# Shaping a minibinder against a methionine sulfoxide reductase

The surface covered by this binder combines a loop rich in hydrophobic side chains, a neighbouring patch around a tryptophan, and several positive charges. It belongs to a bacterial peptide-methionine (R)-S-oxide reductase, an enzyme that repairs oxidized methionine.

Target sequence: MTHQKRRQTLKNIALATGALAVSRFSPALAGLPSPHQEQTSMPPLREDNNPTPPVTLSEAEWKARLTPGQFDVLRNHGTEPAFTGPNWNTKAEGTYHCAGCGLSVFSSQTKYESGTGWPSFYDPIDKSHIGTSTDWKLFYPRTEVHCARCRGHLGHVFKDGPKPTGLRYCLNGTALTFIPAGS

Starting binder, 70 residues: QVERTEKTLEFMLSVFEAAGNKEAVKKVRKEIRKFRRKKRETDDLEEMEEKVVKLLSRYDMELDYILDRQ

Computed backbone of the complex, before any changes:
Amino acid sequence: MTHQKRRQTLKNIALATGALAVSRFSPALAGLPSPHQEQTSMPPLREDNNPTPPVTLSEAEWKARLTPGQFDVLRNHGTEPAFTGPNWNTKAEGTYHCAGCGLSVFSSQTKYESGTGWPSFYDPIDKSHIGTSTDWKLFYPRTEVHCARCRGHLGHVFKDGPKPTGLRYCLNGTALTFIPAGS
Amino acid sequence: QVERTEKTLEFMLSVFEAAGNKEAVKKVRKEIRKFRRKKRETDDLEEMEEKVVKLLSRYDMELDYILDRQ
């Protein structure tokens, strides 16, 4: 069991399915794009860039907002294959935001080429915008890194990084949205 | 500590062998040989143990990905 949130199912008092979701049928006159495309283009949960107050959505609400790949990484602690995710080799200036809630988490200013096939940074944009936890998925302790606002999983941090910090924040590109400078 | 470090390398090797990652297998086998040679030469293995931790850190996310797919 990897996620305590899944053990807390008492909040699912079956009533939710009986909401008579007539509003769910409503968009309909125009034959609009597929639901998957609409999910990936939803606006950020909040316009401000503050880590507090935190954001909490249900699993169903996250699934409605996120692509399956984003959900697997941000909510289920999945890891994308090396050299396949977005932005592992991006050199452009700008900021990297949590793909779940839109909070800025990393800057191009600390991005570097680690050779691993994942986007890598030696420092967050602001330490208060990320949180950490200890995980033991491999048989040594690792420091997991997540968005401070929505607690979406981003990746891990290691001590094999470059100066000035010696740290390598190794993140899933699928968990990030890049906003180019001057956009 | 010495046994844990060597078991870590052997674990990495078994995972990469099962995944068919020939480049990682080659690198891990080389590090196993270096570690075993150093172990025969001295009881002071701190530097080699630090190198193994760095190797594990370099492959951590790839190991994570492979193990999620099993």
């Amino acid at each position: 069991m990897t996620h305590q949130k899944r053990r807390q199912t008492l909040k699912n008092i079956a009533l939710a399915t009986g909401a008579l979701a007539v509003s769910r049928f409503s968009p309909a006159l125009a034959g609009l794009p597929s639901p998957h495309q609409e999910q990936t283009s939803m606006p950020p949960l909040r316009e401000d860039n503050n880590p507090t107050p935190p954001v909490t959505l249900s699993e169903a609400e996250w699934k409605a907002r996120l692509t399956p790949g984003q959900f697997d990484v941000l909510r289920n602690h999945g890891t994308e294959p090396a050299f396949t995710g977005p932005n592992w080799n991006t050199k452009a200036e700008g900021t990297y935001h949590c793909a779940g809630c839109g909070l800025s988490v990393f800057s191009s200013q600390t991005k570097y080429e680690s050779g691993t096939g994942w986007p890598s940074f030696y420092d967050p944009i602001d330490k208060s915008h990320i949180g950490t936890s200890t995980d033991w998925k491999l048989f040594y302790p690792r420091t997991e890194v997540h968005c401070a606002r929505c607690r979406g999983h981003l990746g891990h941090v290691f001590k094999d990084g470059p100066k000035p910090t010696g740290l390598r924040y190794c993140l899933n590109g699928t968990a990030l949205t890049f906003i180019p400078a001057g956009s | 500590q010495v046994e844990r470090t060597e078991k870590t390398l052997e674990f990495m090797l078994s995972v990469f062998e099962a995944a068919g990652n020939k480049e990682a297998v080659k690198k891990v086998r080389k590090e196993i040989r270096k570690f075993r040679r150093k172990k025969r030469e001295t009881d002071d293995l701190e530097e080699m143990e630090e190198k193994v931790v760095k190797l594990l850190s370099r492959y951590d996310m790839e190991l994570d990905y492979i193990l999620d797919r099993q």

Every structure and outcome here was computed, with no measurement of affinity behind it. A script chose the mutations, and each design was built on and compared with the best so far, called the working design.

## Design 1: E62K/L63H/D64E/Y65F

These mutations fell in the binder's third helix. E62 had rested on the target's W118, L63 had grazed L138, and Y65 had covered T79, E80 and P81. D64 had hydrogen-bonded to T79 and formed salt bridges with K137 and R142.

The predicted effect was strongly negative. No reliable pose emerged, so the loss could not be traced to one mutation.

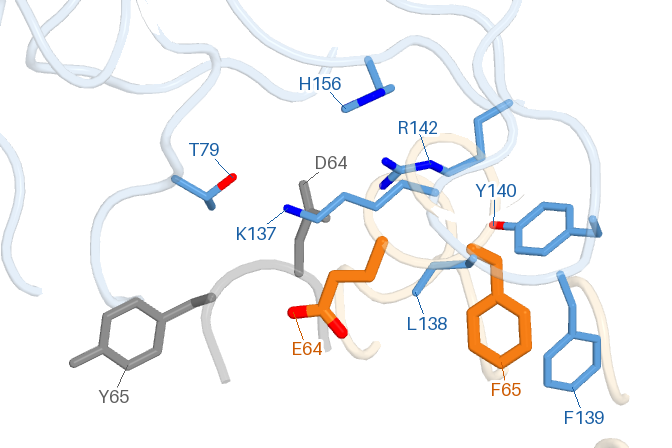
D64E and Y65F overlaid on the earlier pose near T79, K137 and R142, with old side chains gray, new ones orange and target residues blue. Dashes in these pictures mark polar contacts in a single prediction; the text counts only contacts that most of the models share.

## Design 2: R58G/L63F

Binder R58 had hydrogen-bonded to the backbone of target S114, close to the like charge of R168. L63 had only brushed L138.

The pair was predicted to be very damaging, and the binder's placement became uncertain. Glycine may have cost both the hydrogen bond and some helix stability, though the bulkier F63 could also have contributed.

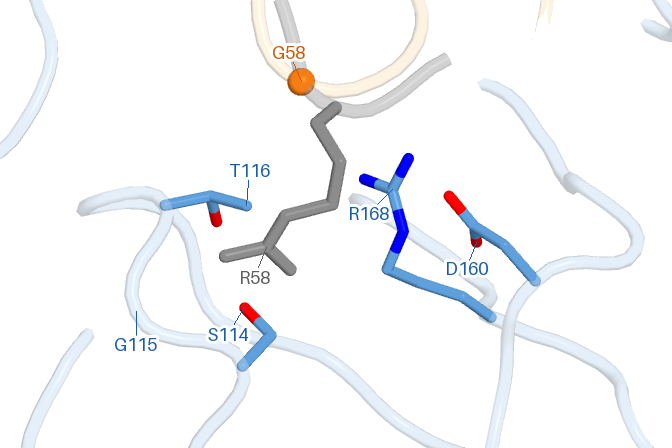
R58G beside target residues S114, T116 and R168.

## Design 3: M61N/D68E

The binder's M61 had nestled against target T79, W118 and C170, while D68 had paired with K137.

A large predicted loss followed, without a dependable pose. Asparagine is shorter and more polar than methionine, so it plausibly suited that largely nonpolar patch poorly.

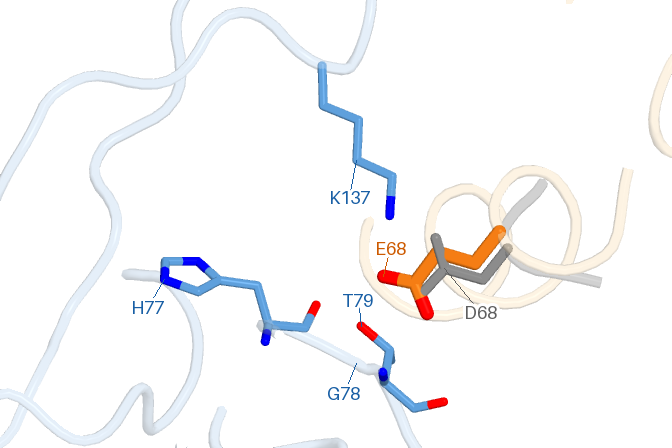
D68E superimposed on the earlier pose, near target T79 and K137.

## Design 4: R58D/Y65I

Here the binder exchanged the arginine that reached target S114 and the tyrosine that lay across T79, E80 and P81.

This was predicted to diminish binding sharply, and no convincing complex formed. Aspartate might have complemented the target's R168, but its side chain cannot donate arginine's hydrogen bond, and isoleucine offers less flat surface than tyrosine.

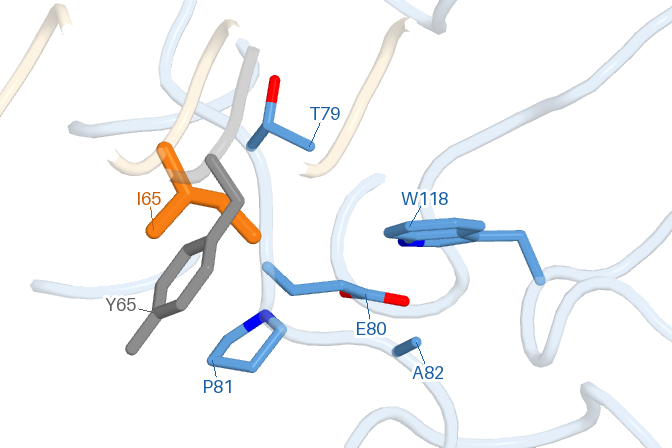
Y65I next to the target's T79, E80 and P81.

## Design 5: D60A/D64P

Both binder aspartates had formed salt bridges with target R142. D60 had also hydrogen-bonded to Y140 and touched F158, while D64 had engaged T79 and K137.

The predicted loss was severe, leaving no trustworthy pose. Proline disrupts helices, which made D64P a natural suspect, although its effect was not separated from that of D60A.

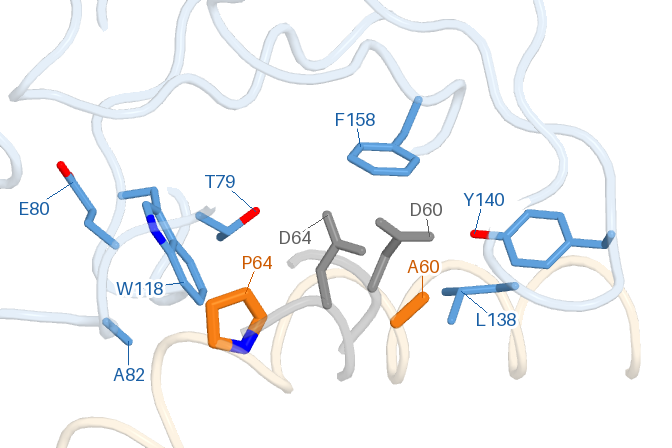
D64P and D60A placed on the earlier pose, with target T79, Y140 and F158.

## Design 6: S57K/R58E

Binder S57 had sat against target F158, with its backbone hydrogen-bonded to R168. Its neighbour R58 had bonded to S114.

The predicted effect was negative, and the pose was unresolved. Lysine may have been awkward so near the positive R168, and glutamate could not replace arginine as a donor. The starting sequence remained the working design.

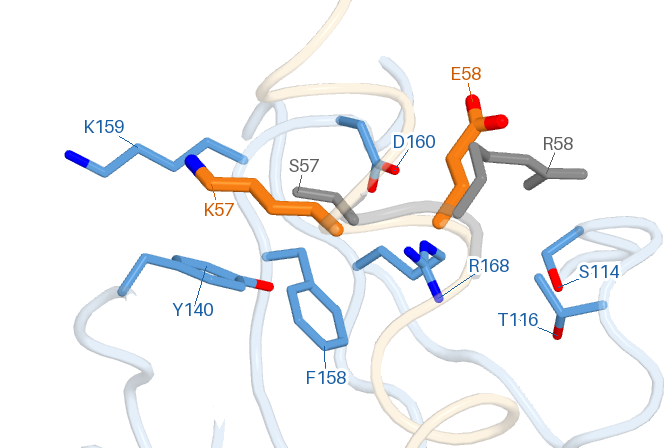
R58E and S57K mapped onto the earlier pose, near target S114, F158 and R168.

## Design 7: T8L/V53I/L56R/D60S

In the binder's first helix, T8 had touched target F139. In the third, V53 had made no lasting contact, L56 had leaned on Y140, and D60 had engaged Y140, R142 and F158.

Together these were predicted to boost binding greatly, and all four entered the working design.

The pose shifted. L8 now packed against F139 and Y140, and I53 reached Y140. R56 hydrogen-bonded to the target backbone at L138, Y140 and P141, while lying along L138, Y140 and R142. S60 gave up the salt bridge but hydrogen-bonded to R142 and stayed against F158. The binder's R4, T5 and E49 also gained contacts with Y140.

The likely benefit was a fuller grip on this loop, with greasy side chains around its rings and arginine donating to its carbonyls. No single mutation could claim the credit.

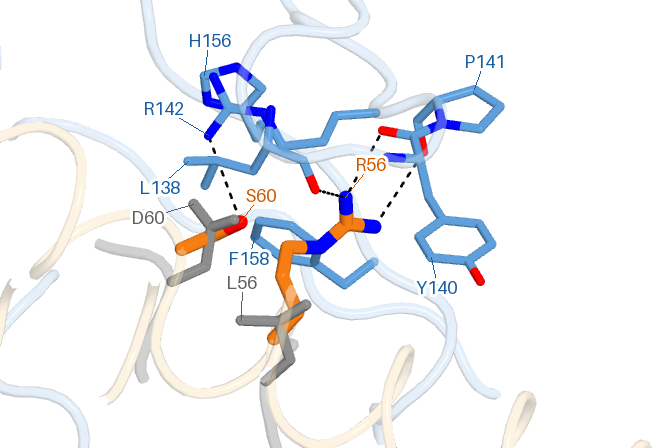
D60S and L56R with target residues L138, Y140, P141, R142 and F158.

## Design 8: R56V/S57K/M61V/D68S

Binder R56 had gripped the target loop's backbone, and S57 had met F158 and R168. M61 had packed against T79, W118, C170 and now L171, while D68 had bonded to K137 and the T79 backbone.

The set was predicted to be highly damaging, with no credible pose. Valine's side chain cannot make hydrogen bonds and lacks methionine's reach, so several anchors probably weakened together.

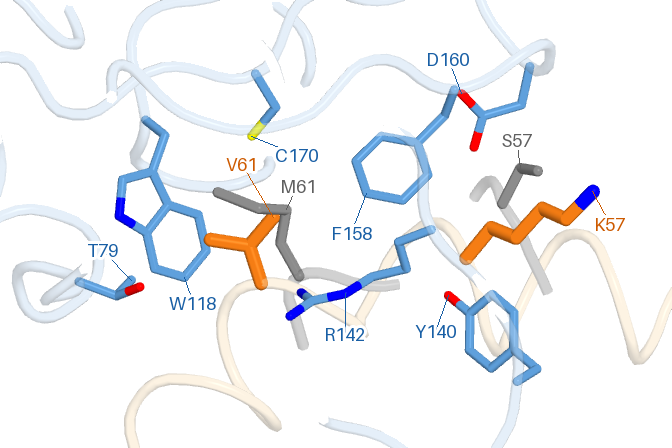
M61V and S57K among target residues T79, W118, F158 and C170.

## Design 9: R4K/R58G/S60T/M61S

The binder's R4 had lain against target F139 and Y140. R58 had bonded to S114, S60 had met R142 and F158, and M61 had occupied the W118 patch.

Binding was predicted to diminish steeply, and no firm pose was found. Two of the swaps were conservative, but glycine and serine removed long side chains, perhaps leaving the helix's middle unsupported.

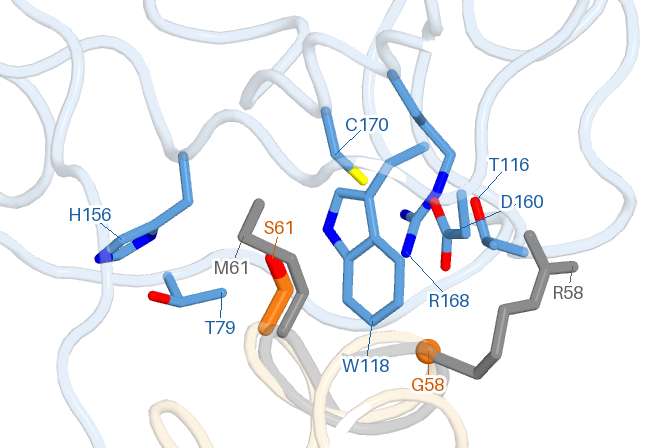
M61S and R58G laid over the earlier pose, near target W118, R168 and C170.

## Design 10: S60N/D64E/Y65I/D68E

Binder S60 had contacted target R142 and F158, and Y65 had covered T79 through P81. D64 and D68 had shared K137, with D64 also reaching R142.

The result was a large predicted loss and an uncertain placement. Both acids kept their charge, suggesting that side-chain length mattered or that the other two mutations did the harm.

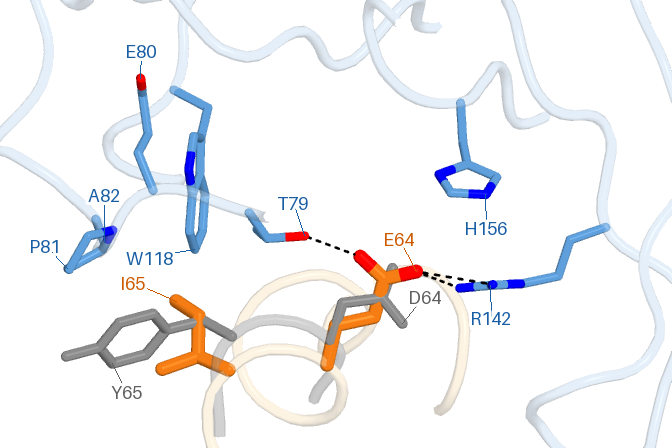
D64E and Y65I near the target's T79, P81 and R142.

## Design 11: L45M/E49I

Earlier in the binder's third helix, L45 had no consistent target contact, while E49 had packed against and hydrogen-bonded to target Y140.

This pair was predicted to be advantageous and joined the working design. M45 stayed off the target, and I49 only skimmed Y140. The backbone of binder Q1 gained a hydrogen bond to Y140, while S60 lost its bond to R142. These contacts did not clearly explain the gain.

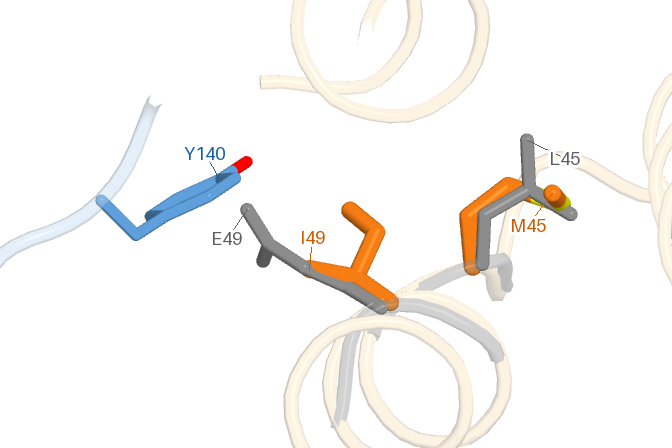
E49I and L45M with target Y140, the old binder overlaid on the new pose.

## Design 12: R4T/I53P/M61N/D64E

Binder R4 and I53 had both pressed on target Y140, with R4 also touching F139. M61 had filled the W118 patch, and D64 had bridged K137 and R142.

The predicted effect was heavily negative, with no pose worth interpreting. A proline within the helix and a polar replacement for methionine were both plausible causes.

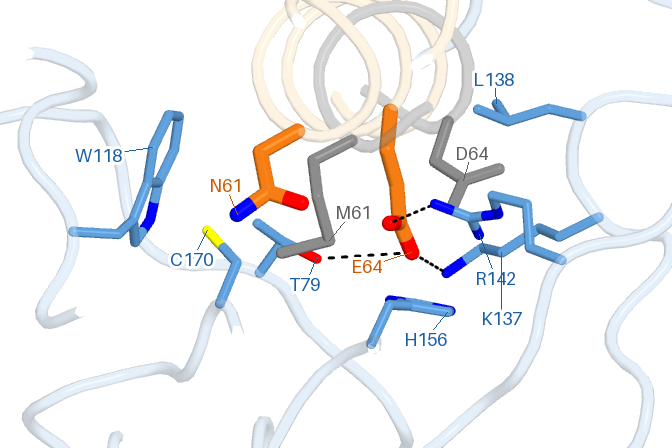
D64E and M61N beside target W118, K137, R142 and C170.

## Design 13: T5I/A18R

In the binder's first helix, T5 had hydrogen-bonded to target Y140, whereas A18 had made no regular contact.

A predicted loss resulted. I5 packed against Y140 without the hydrogen bond, and R18 found no partner. Q1, R4 and L8 all lost their Y140 contacts, although S60 regained its bond to R142. The threonine hydroxyl may have helped align the first helix on the tyrosine.

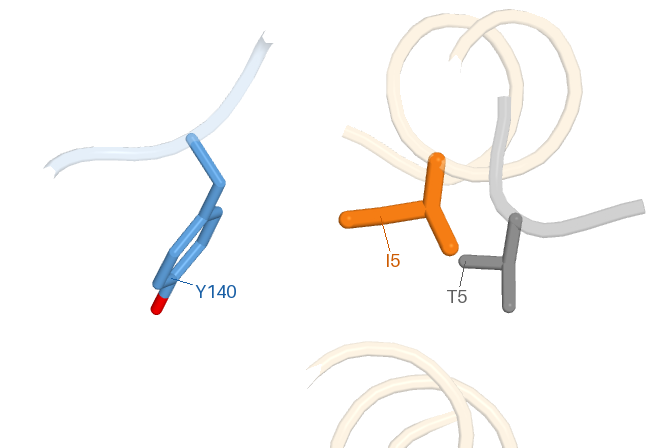
T5I next to the target's Y140.

## Design 14: E62K/D64V/D68L/R69M

Binder E62 had lightly touched target A82 and W118, and R69 had no stable contact. D64 and D68 had both engaged T79 and K137, with D64 also pairing with R142.

These mutations were predicted to diminish binding drastically, and the complex could not be placed reliably. Removing three acids probably spoiled the match with a positively charged site.

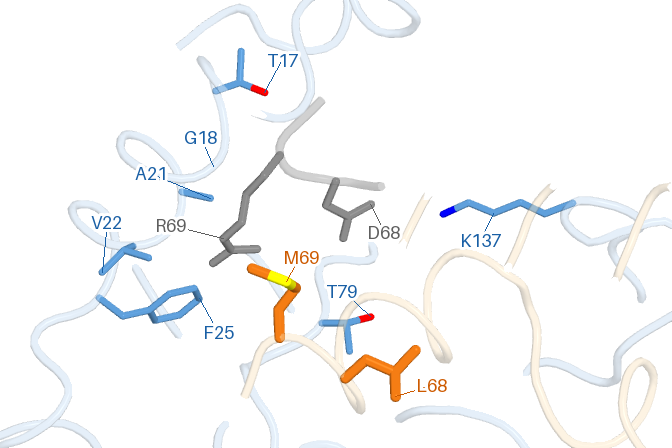
D68L and R69M set onto the earlier pose, with target residues including T79 and K137.

## Design 15: R4E/L8I/Y65T/R69M

The binder's R4 and L8 had packed on target F139 and Y140, and Y65 on T79 and P81. R69 had lacked a steady partner.

The combination was predicted to be damaging. In a shifted pose, T65 still touched T79 and P81, but E4, I8 and M69 made no lasting contacts. Q1 and T5 lost their bonds to Y140, and F11 left F139. R58 gained packing on T116 and S60 bonded to Y140 and R142, apparently too little to offset the first helix's lost grip.

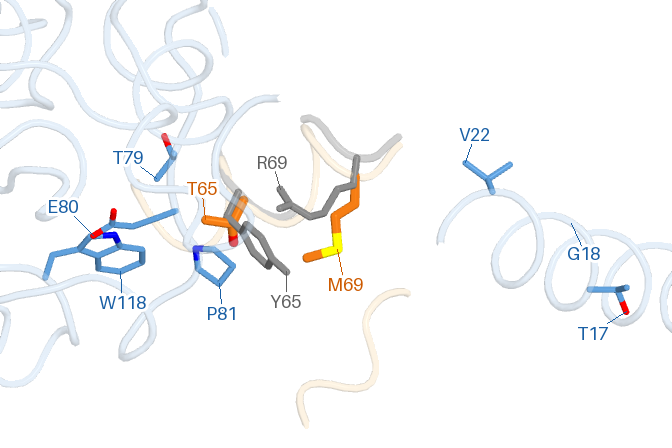
Y65T and R69M with target residues including T79, P81 and W118.

## The final design

Design 11 was the best overall, carrying T8L/L45M/E49I/V53I/L56R/D60S. It showed a large predicted gain over the start and a confidently modelled interface.

Final sequence: QVERTEKLLEFMLSVFEAAGNKEAVKKVRKEIRKFRRKKRETDDMEEMIEKVIKLRSRYSMELDYILDRQ

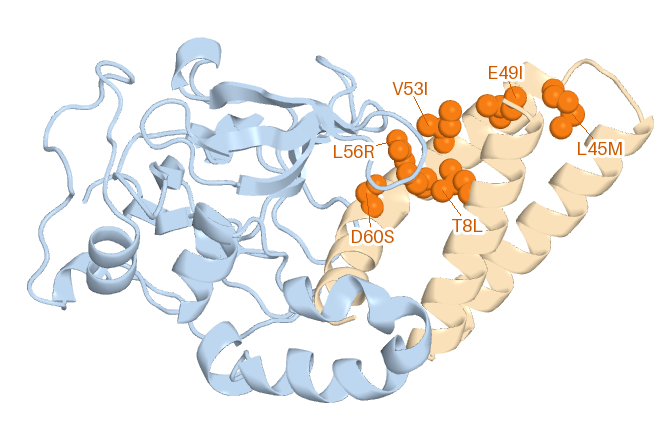
The final complex, with the target pale blue, the binder pale orange and side chains that differ from the start as orange spheres.

## What this target wants

The predictions favored enclosing the target's F139 and Y140 between two binder helices. That meant hydrophobic L8, F11 and I53, the long R4, a hydroxyl at position 5, and arginine at 56 to bond with the loop's backbone.

Further along the binder, they favored small serines at 57 and 60 against target F158, R58 reaching S114, and a long nonpolar M61 against W118, C170 and L171. Aspartates at 64 and 68 complemented the target's K137, with D64 also serving R142, while Y65 covered T79 and P81.

The predictions disfavored proline or glycine in the third helix, shorter residues at 61, and replacing R58, D64 or D68, even with glutamate for aspartate. Because mutations always came in groups, these preferences remain inferences about individual positions.